Target, a DUF721 domain-containing protein from Desulfobacteraceae: MKQKLTPLGSILSKVLDNLRPSSDLDMTRIWDLWDEALDQTVAANSKPGAFKEGVLIVHVSSSVWIQHLRFMEKDLKAQINLALGRPLVKELKFKIASLHS

Starting antibody Fv, heavy and light variable domains: VH: EVQLVESGGGLVQPGGSLRLSCVASGLTSSIYAESWVRQAPGKGLEWVSAIRTVGGATYYSDSVKGRFTISRDSSMNTLYLQMDSLRVEDTAVYFCAREIKRKRTERGPGSDVLTYWGQGTLVTVSS VL: QSVVTQPPSVSAAPGQKVTISCSGGSFNIELAGASWYQQLPGTAPKLLIYDNNKRPSGIPDRFSGSKSGTSATLDITGLQTGDEADYYCGTKDVSRSAHVFGGGTKLTVL

The predicted pose of the binder on its target:
């Protein structure tokens, strides 16, 4: 929460803008493109979990997926950044987590 | 219901060319990719080629790479396979098949699936 | 010929159970899982099992599938003469975005 106090409608608008940092907007874009940017098998067994300061945390269903996605990390990063239209993702990190949340 | 109908098969000499078509009709689910799968007489299924509906990326088995070209005409709801430099071992029934786009609610372990199949068209390469 | 292997044939009597195995590797079945297709004589393949163990609508529950490591299994119980067909497992080589089929298994119901 920054800045000056203003009429309620204006305050609400500024609060919403301040609660939408650049990384949240980029995370929304990454989430929206996931299924179209990647091979469907890869997309079905993964999801974007968090994005901050160029590091994308990718949740995967198993440790076998971690090993194979590290092998494909350069290609995956290129596919994601191509779909974003900008080289926003600098690094991928993989974590086993539930894909159903 | 989706129906897939292949055509364009026939008898051709080695080194010749054929173009197969697959026309889809009925209500269309969200389709991820379209494939050609072949089956030589008395043999098993062999995947040949696929094309993504979004972006149009194409994929080929090593046995046909450089000789076959997959393409789509979305306005006619038609999948094509241009087969050049045909060989006797290309003799087979050729099926088209469709891979349904997975829903986000269906994430987890699993493979892509060929959900809808046509009835096939016979290609015979013989001198 | 296929990097994913199946027994060439299996047989059992009506009412019995049969198990069809599908052996692959870490870049296909272990990673991407398996699907199963039934091909009745003279017909096109039909999807029987997807995502290892799920049945499309209209497939009876006497057909079931499972996966363990690099292998997949199709179980058919209560065999009927109409089950005589070729059965194929399918998977994906994720590194090449290529579909892969097993060599097929001919089921005979004696």

The site is largely helical. Heavy CDR-H3 meets target D35, E36, Q40 and T41, while the light chain reaches the acidic loop residue D39 and a hydrophobic patch of V64, W65 and H68. Residues marked heavy or light are the antibody's, numbered sequentially along each chain; unmarked residues are the target's. All structures and binding effects here are computed, not measured. Each mutant is built on and compared with the best design so far, the template.

## Mutant 1

Heavy Y32P with light I29L/K92Y/S97Y ranks higher and becomes the template. In CDR-L3, light Y92 trades the lysine's salt bridge to D39 for a hydrogen bond and packing. Light S97 only bonded to D39, whereas tyrosine lies against D39, M72 and D75 and bonds to Q79. Heavy P32 gives up contact with Q40, light L29 makes no lasting contact, and the pose shifts, bringing heavy R52 to D39. The tyrosines plausibly help by adding surface while retaining polar tips, though neither is tested alone.

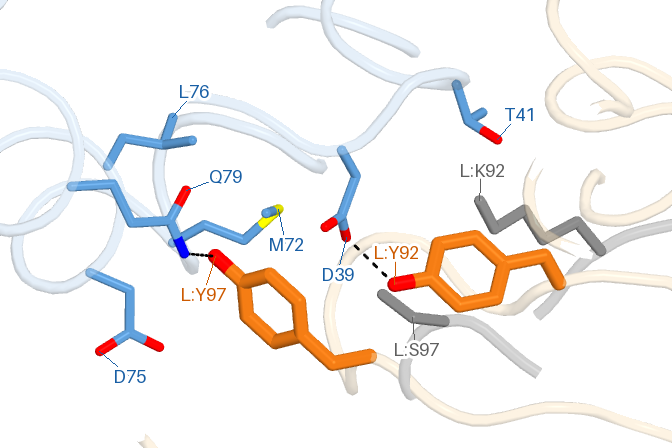
Light S97Y and K92Y near D39, M72, D75 and Q79, with old side chains gray, new ones orange and target residues blue. In every panel, a dashed line is a polar contact in that particular model; the text goes by what most predictions agree on, which may be fewer bonds.

## Mutant 2

Heavy V54K/R107K/G108A with light Y97N ranks far lower, with no reliable pose. The replacements disturb heavy V54's packing on L82, heavy R107's salt bridge to D35 and light Y97's broad contact. Asparagine may be too short to substitute for that ring.

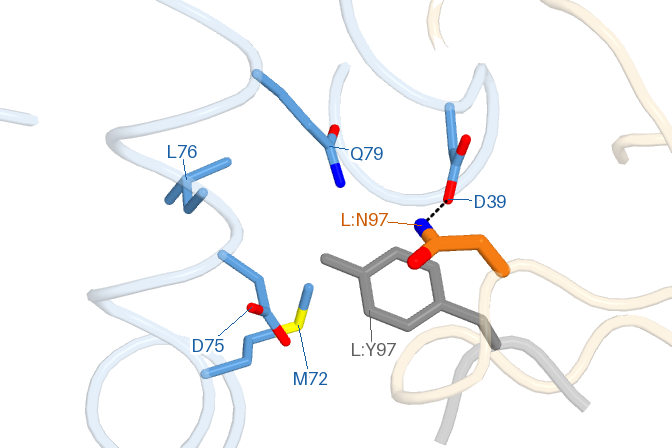
Light Y97N beside D39, M72, D75 and Q79.

## Mutant 3

Heavy K101W with light Y92S/S95R/Y97S is predicted to be strongly deleterious. No dependable pose emerges. Both CDR-L3 tyrosines are removed, and bulky residues replace heavy K101 against Q40 and light S95 against M72, so lost packing and crowding are both possible.

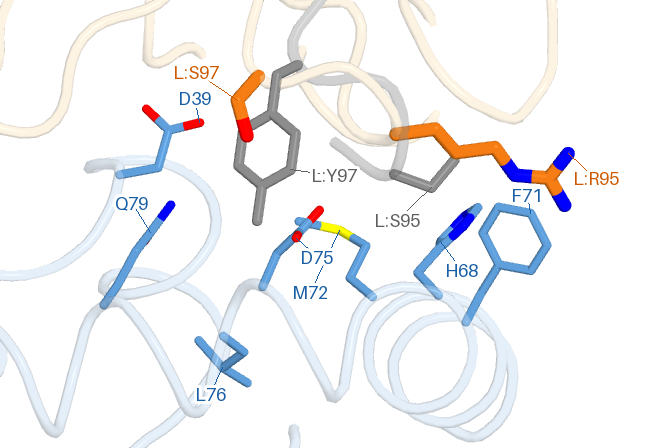
Light Y97S and S95R near D39, M72 and Q79.

## Mutant 4

Heavy I100V/S111T with light L31Y/S95D scores far below the template and cannot be placed with confidence. Both heavy positions had backbone bonds to Q40. Tyrosine may be too large where light L31 fitted against V64, W65 and H68, and aspartate may suit nonpolar M72 poorly.

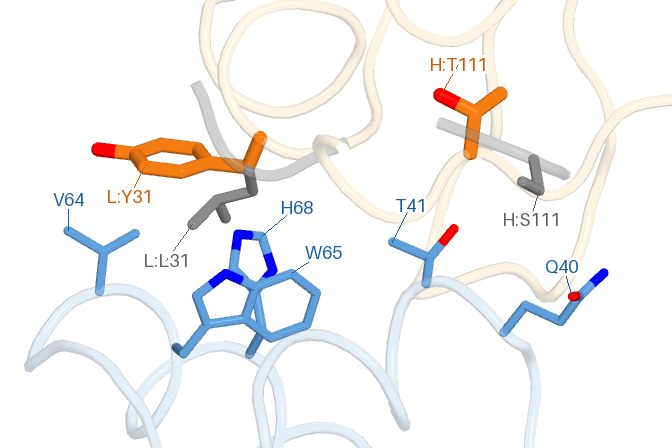
Light L31Y and heavy S111T with Q40, V64, W65 and H68.

## Mutant 5

Heavy E106G/G110Q is predicted to be neutral, and the template stays. Neither original CDR-H3 residue holds the target, and the new glutamine only grazes Q40, T41, A44 and N45. Heavy R107 loses its salt bridge to D35 while heavy D112 gains a backbone bond to T41, changes that may offset each other.

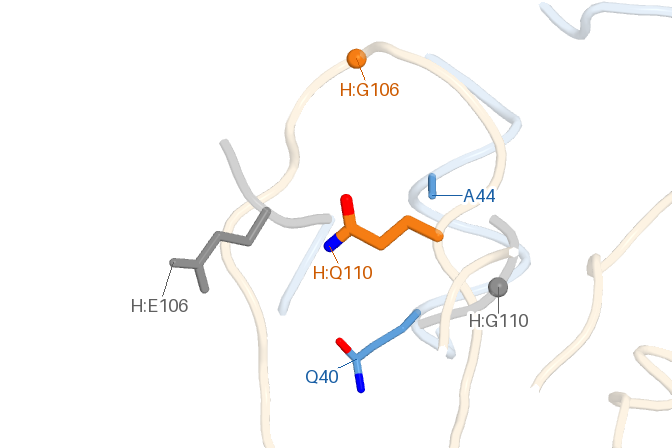
Heavy G110Q and E106G near Q40 and A44, with the old binder overlaid on the new pose.

## Mutant 6

Heavy T115D with light Y97S is predicted to bind more weakly. Heavy position 115 has no stable contact either way. Light S97 bonds to D39 but no longer reaches M72, D75 or Q79, making loss of the ring the likelier cause.

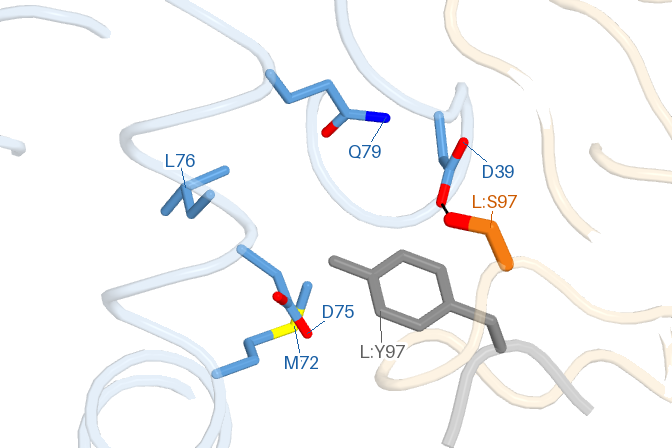
Light Y97S among D39, M72, D75 and Q79.

## Mutant 7

Heavy R104V/D112G with light F27L/V94I ranks much lower and yields no trustworthy pose. The heavy replacements remove the side chains that bond to D35 and T41. The light ones reshape packing on V64 and H68 (light F27) and on T41, W65 and M72 (light V94). Their effects cannot be separated.

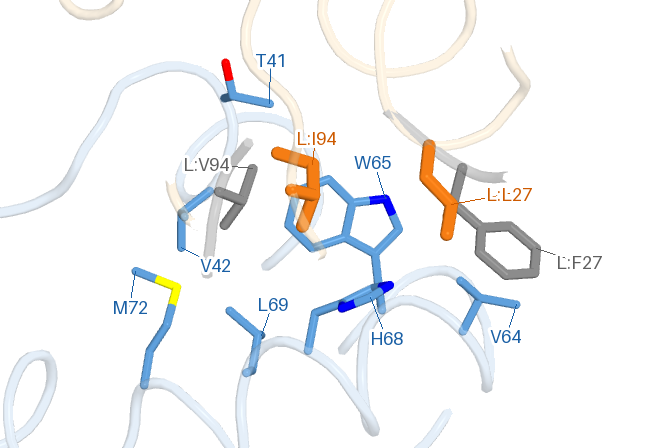
Light V94I and F27L against T41, V64, W65, H68 and M72.

## Mutant 8

Light Y92F/Y97I is predicted to diminish binding sharply, leaving the pose uncertain. Both side chains remain hydrophobic but lack the hydroxyls that can bond to D39 and Q79. Nonpolar bulk alone appears insufficient at this pair of positions.

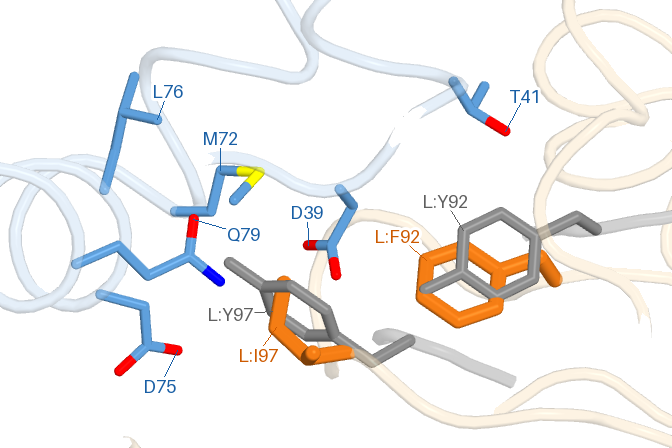
Light Y97I and Y92F near D39, M72, D75 and Q79.

## Mutant 9

Heavy R52S with light Y97S scores below the template. In CDR-H2, serine loses the arginine's salt bridge to D39 and its bond to the A37 backbone. Light S97 again bonds only to D39, and the pose shifts. Either truncation could be responsible.

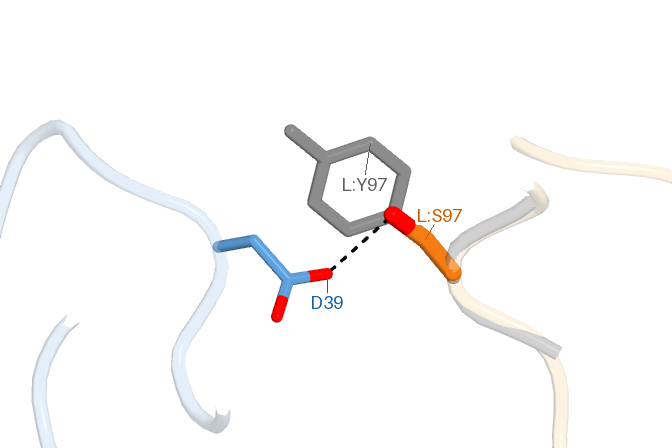
Light Y97S beside D39, with the old binder overlaid on the new pose.

## Mutant 10

Heavy A33R/G110Q is predicted to boost binding and becomes the template. In CDR-H1, arginine forms a salt bridge to D39 where alanine made no steady contact, and light Y97 gains a bond to D75. Heavy Q110 only brushes the target and was part of neutral mutant 5, so the added positive charge at D39 is the more probable contributor.

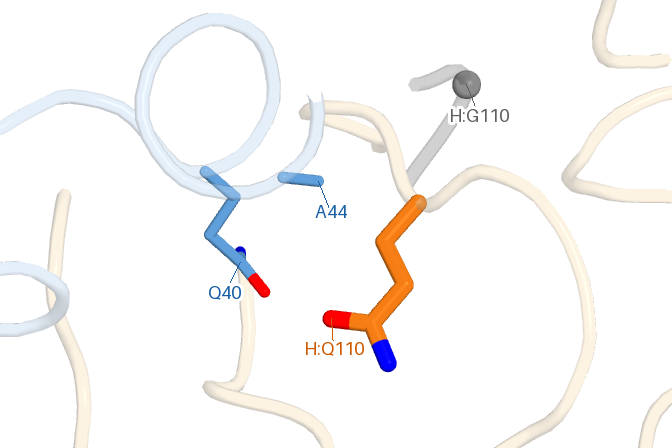
Heavy G110Q near Q40 and A44, with the old binder overlaid on the new pose.

## Mutant 11

Heavy R102T with light Y97I ranks lower. Heavy position 102 loses its backbone bond to Q40. Light I97 still rests on M72 and D75 but cannot hydrogen-bond to D75 or Q79, again suggesting that this pocket rewards polarity as well as packing.

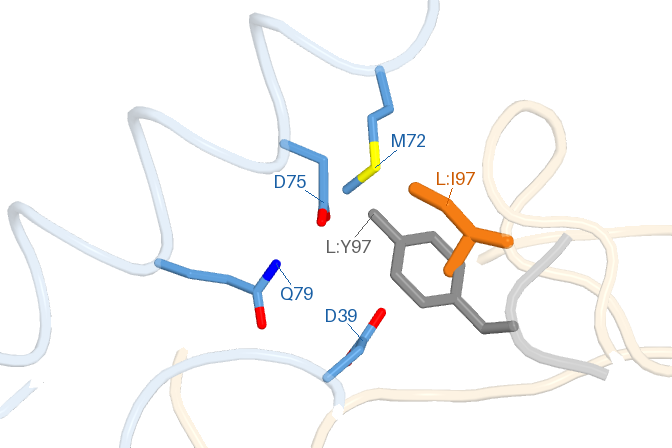
Light Y97I with D39, M72, D75 and Q79.

## Mutant 12

Heavy R102K with light L31N is predicted to be deleterious. Lysine preserves the charge, yet the backbone bond to Q40 disappears. In CDR-L1, asparagine leaves V64, W65 and H68 and merely skims N45, as might be expected of a polar residue at a hydrophobic patch.

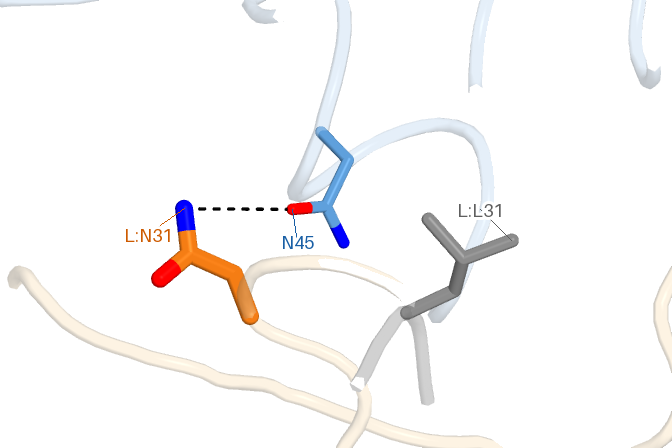
Light L31N near N45, with the old binder overlaid on the new pose.

## Mutant 13

Heavy Q110L with light F27Y is predicted to bind more weakly. Leucine adds packing on A44 and a backbone bond to N45, and tyrosine keeps the phenylalanine's contacts with V64 and H68. These contacts do not explain the decline, although heavy R52 also loses its salt bridge to D39.

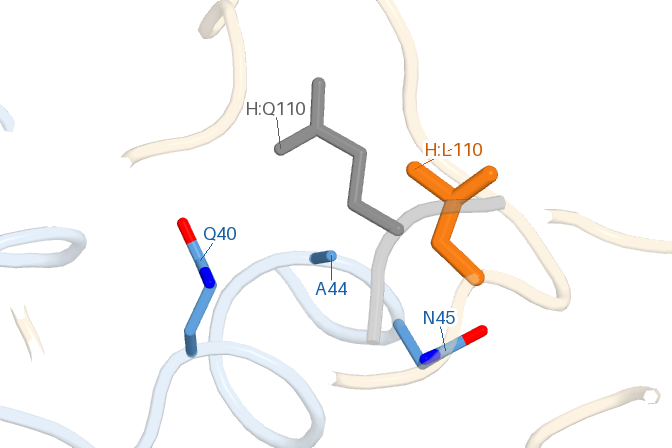
Heavy Q110L beside Q40, A44 and N45.

## Mutant 14

Heavy V54I with light Y97S scores far below the template. Isoleucine stays on E36 and adds A83. Light S97 exchanges M72, D75 and Q79 for a bond to D39, and light V94 and S95 also lose M72. The tyrosine may therefore help seat CDR-L3, though why this drop exceeds those of mutants 6 and 9 is unclear.

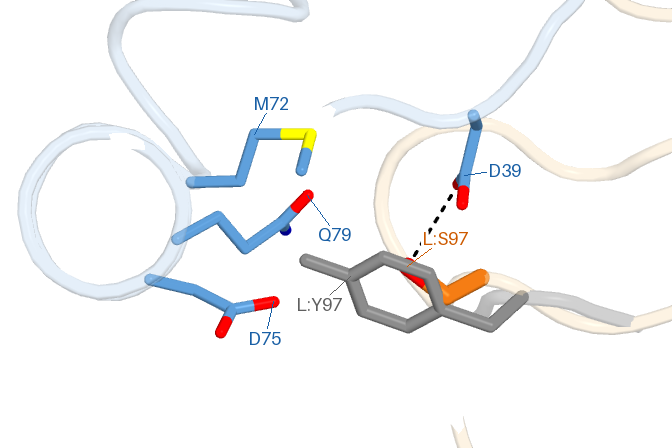
Light Y97S near D39, M72, D75 and Q79.

## Mutant 15

Heavy D112E with light A32V/Y92I/Y97H ranks far lower. The longer heavy E112 presses against like-charged D39 and loses backbone bonding with T41. Light V32 gains packing on T41, but light I92 abandons D39. Light H97 bonds to D39 and D75 while missing M72 and Q79. Repulsion and lost tyrosine contacts may both contribute.

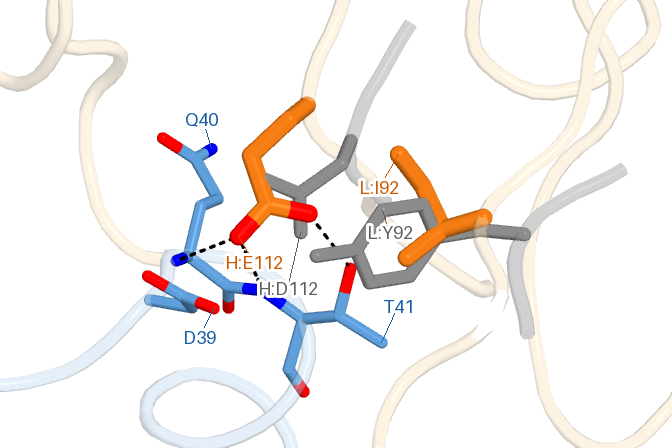
Heavy D112E and light Y92I around D39, Q40 and T41.

## Mutant 16

Light Y92H/V94F is predicted to diminish binding greatly, and no convincing pose is found. Histidine may fall short of the tyrosine's bond to D39, while phenylalanine may overfill the space valine occupied among T41, W65 and M72.

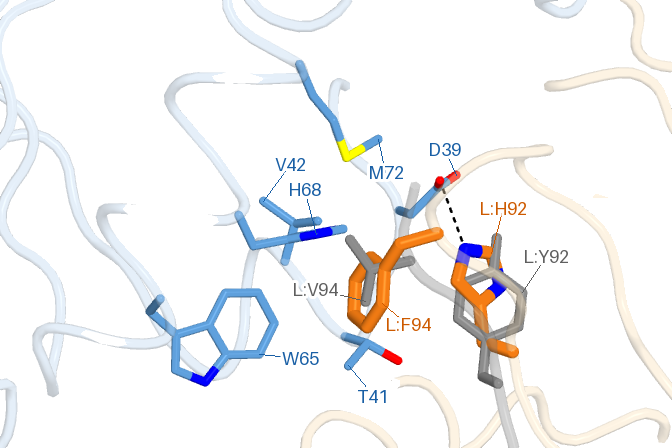
Light V94F and Y92H with D39, T41, W65 and M72.

## The design and its target

The best design is mutant 10, carrying heavy Y32P/A33R/G110Q and light I29L/K92Y/S97Y. It ranks far above the starting antibody, and its predicted interface is moderately confident.

Final sequence: VH: EVQLVESGGGLVQPGGSLRLSCVASGLTSSIPRESWVRQAPGKGLEWVSAIRTVGGATYYSDSVKGRFTISRDSSMNTLYLQMDSLRVEDTAVYFCAREIKRKRTERGPQSDVLTYWGQGTLVTVSS VL: QSVVTQPPSVSAAPGQKVTISCSGGSFNLELAGASWYQQLPGTAPKLLIYDNNKRPSGIPDRFSGSKSGTSATLDITGLQTGDEADYYCGTYDVSRYAHVFGGGTKLTVL

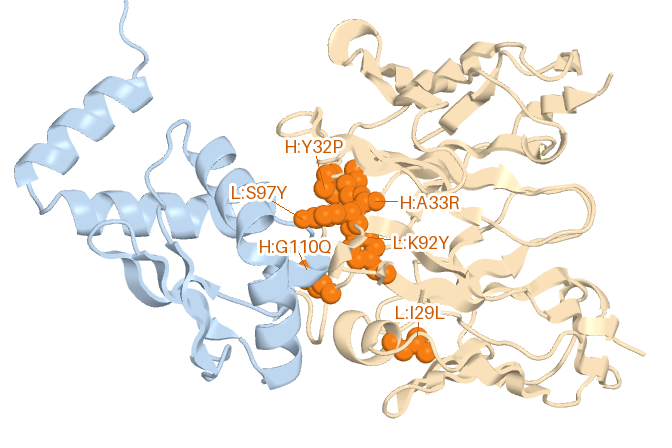
The final complex, with the target pale blue, the binder pale orange and side chains that differ from the start as orange spheres.

Because replacements were always combined, preferences at single positions are inferences. The predictions favor surrounding D39 with positive charges and hydrogen-bond donors: arginines at heavy 33 and 52 and tyrosine at light 92. They favor another tyrosine at light 97, long enough to cover M72 and polar enough to bond to D75 and Q79. In CDR-H3, the preferred arrangement keeps heavy I100 and R102 backbone-bonded to Q40, heavy D112 bonded to T41 and heavy R104 paired with D35. The patch from V64 to M72 appears to want fitted nonpolar side chains, namely light F27, L31 and V94.

The predictions argue against shortening either CDR-L3 tyrosine or making it purely hydrophobic, extending an acidic side chain toward D39, and putting polar or bulkier residues against W65.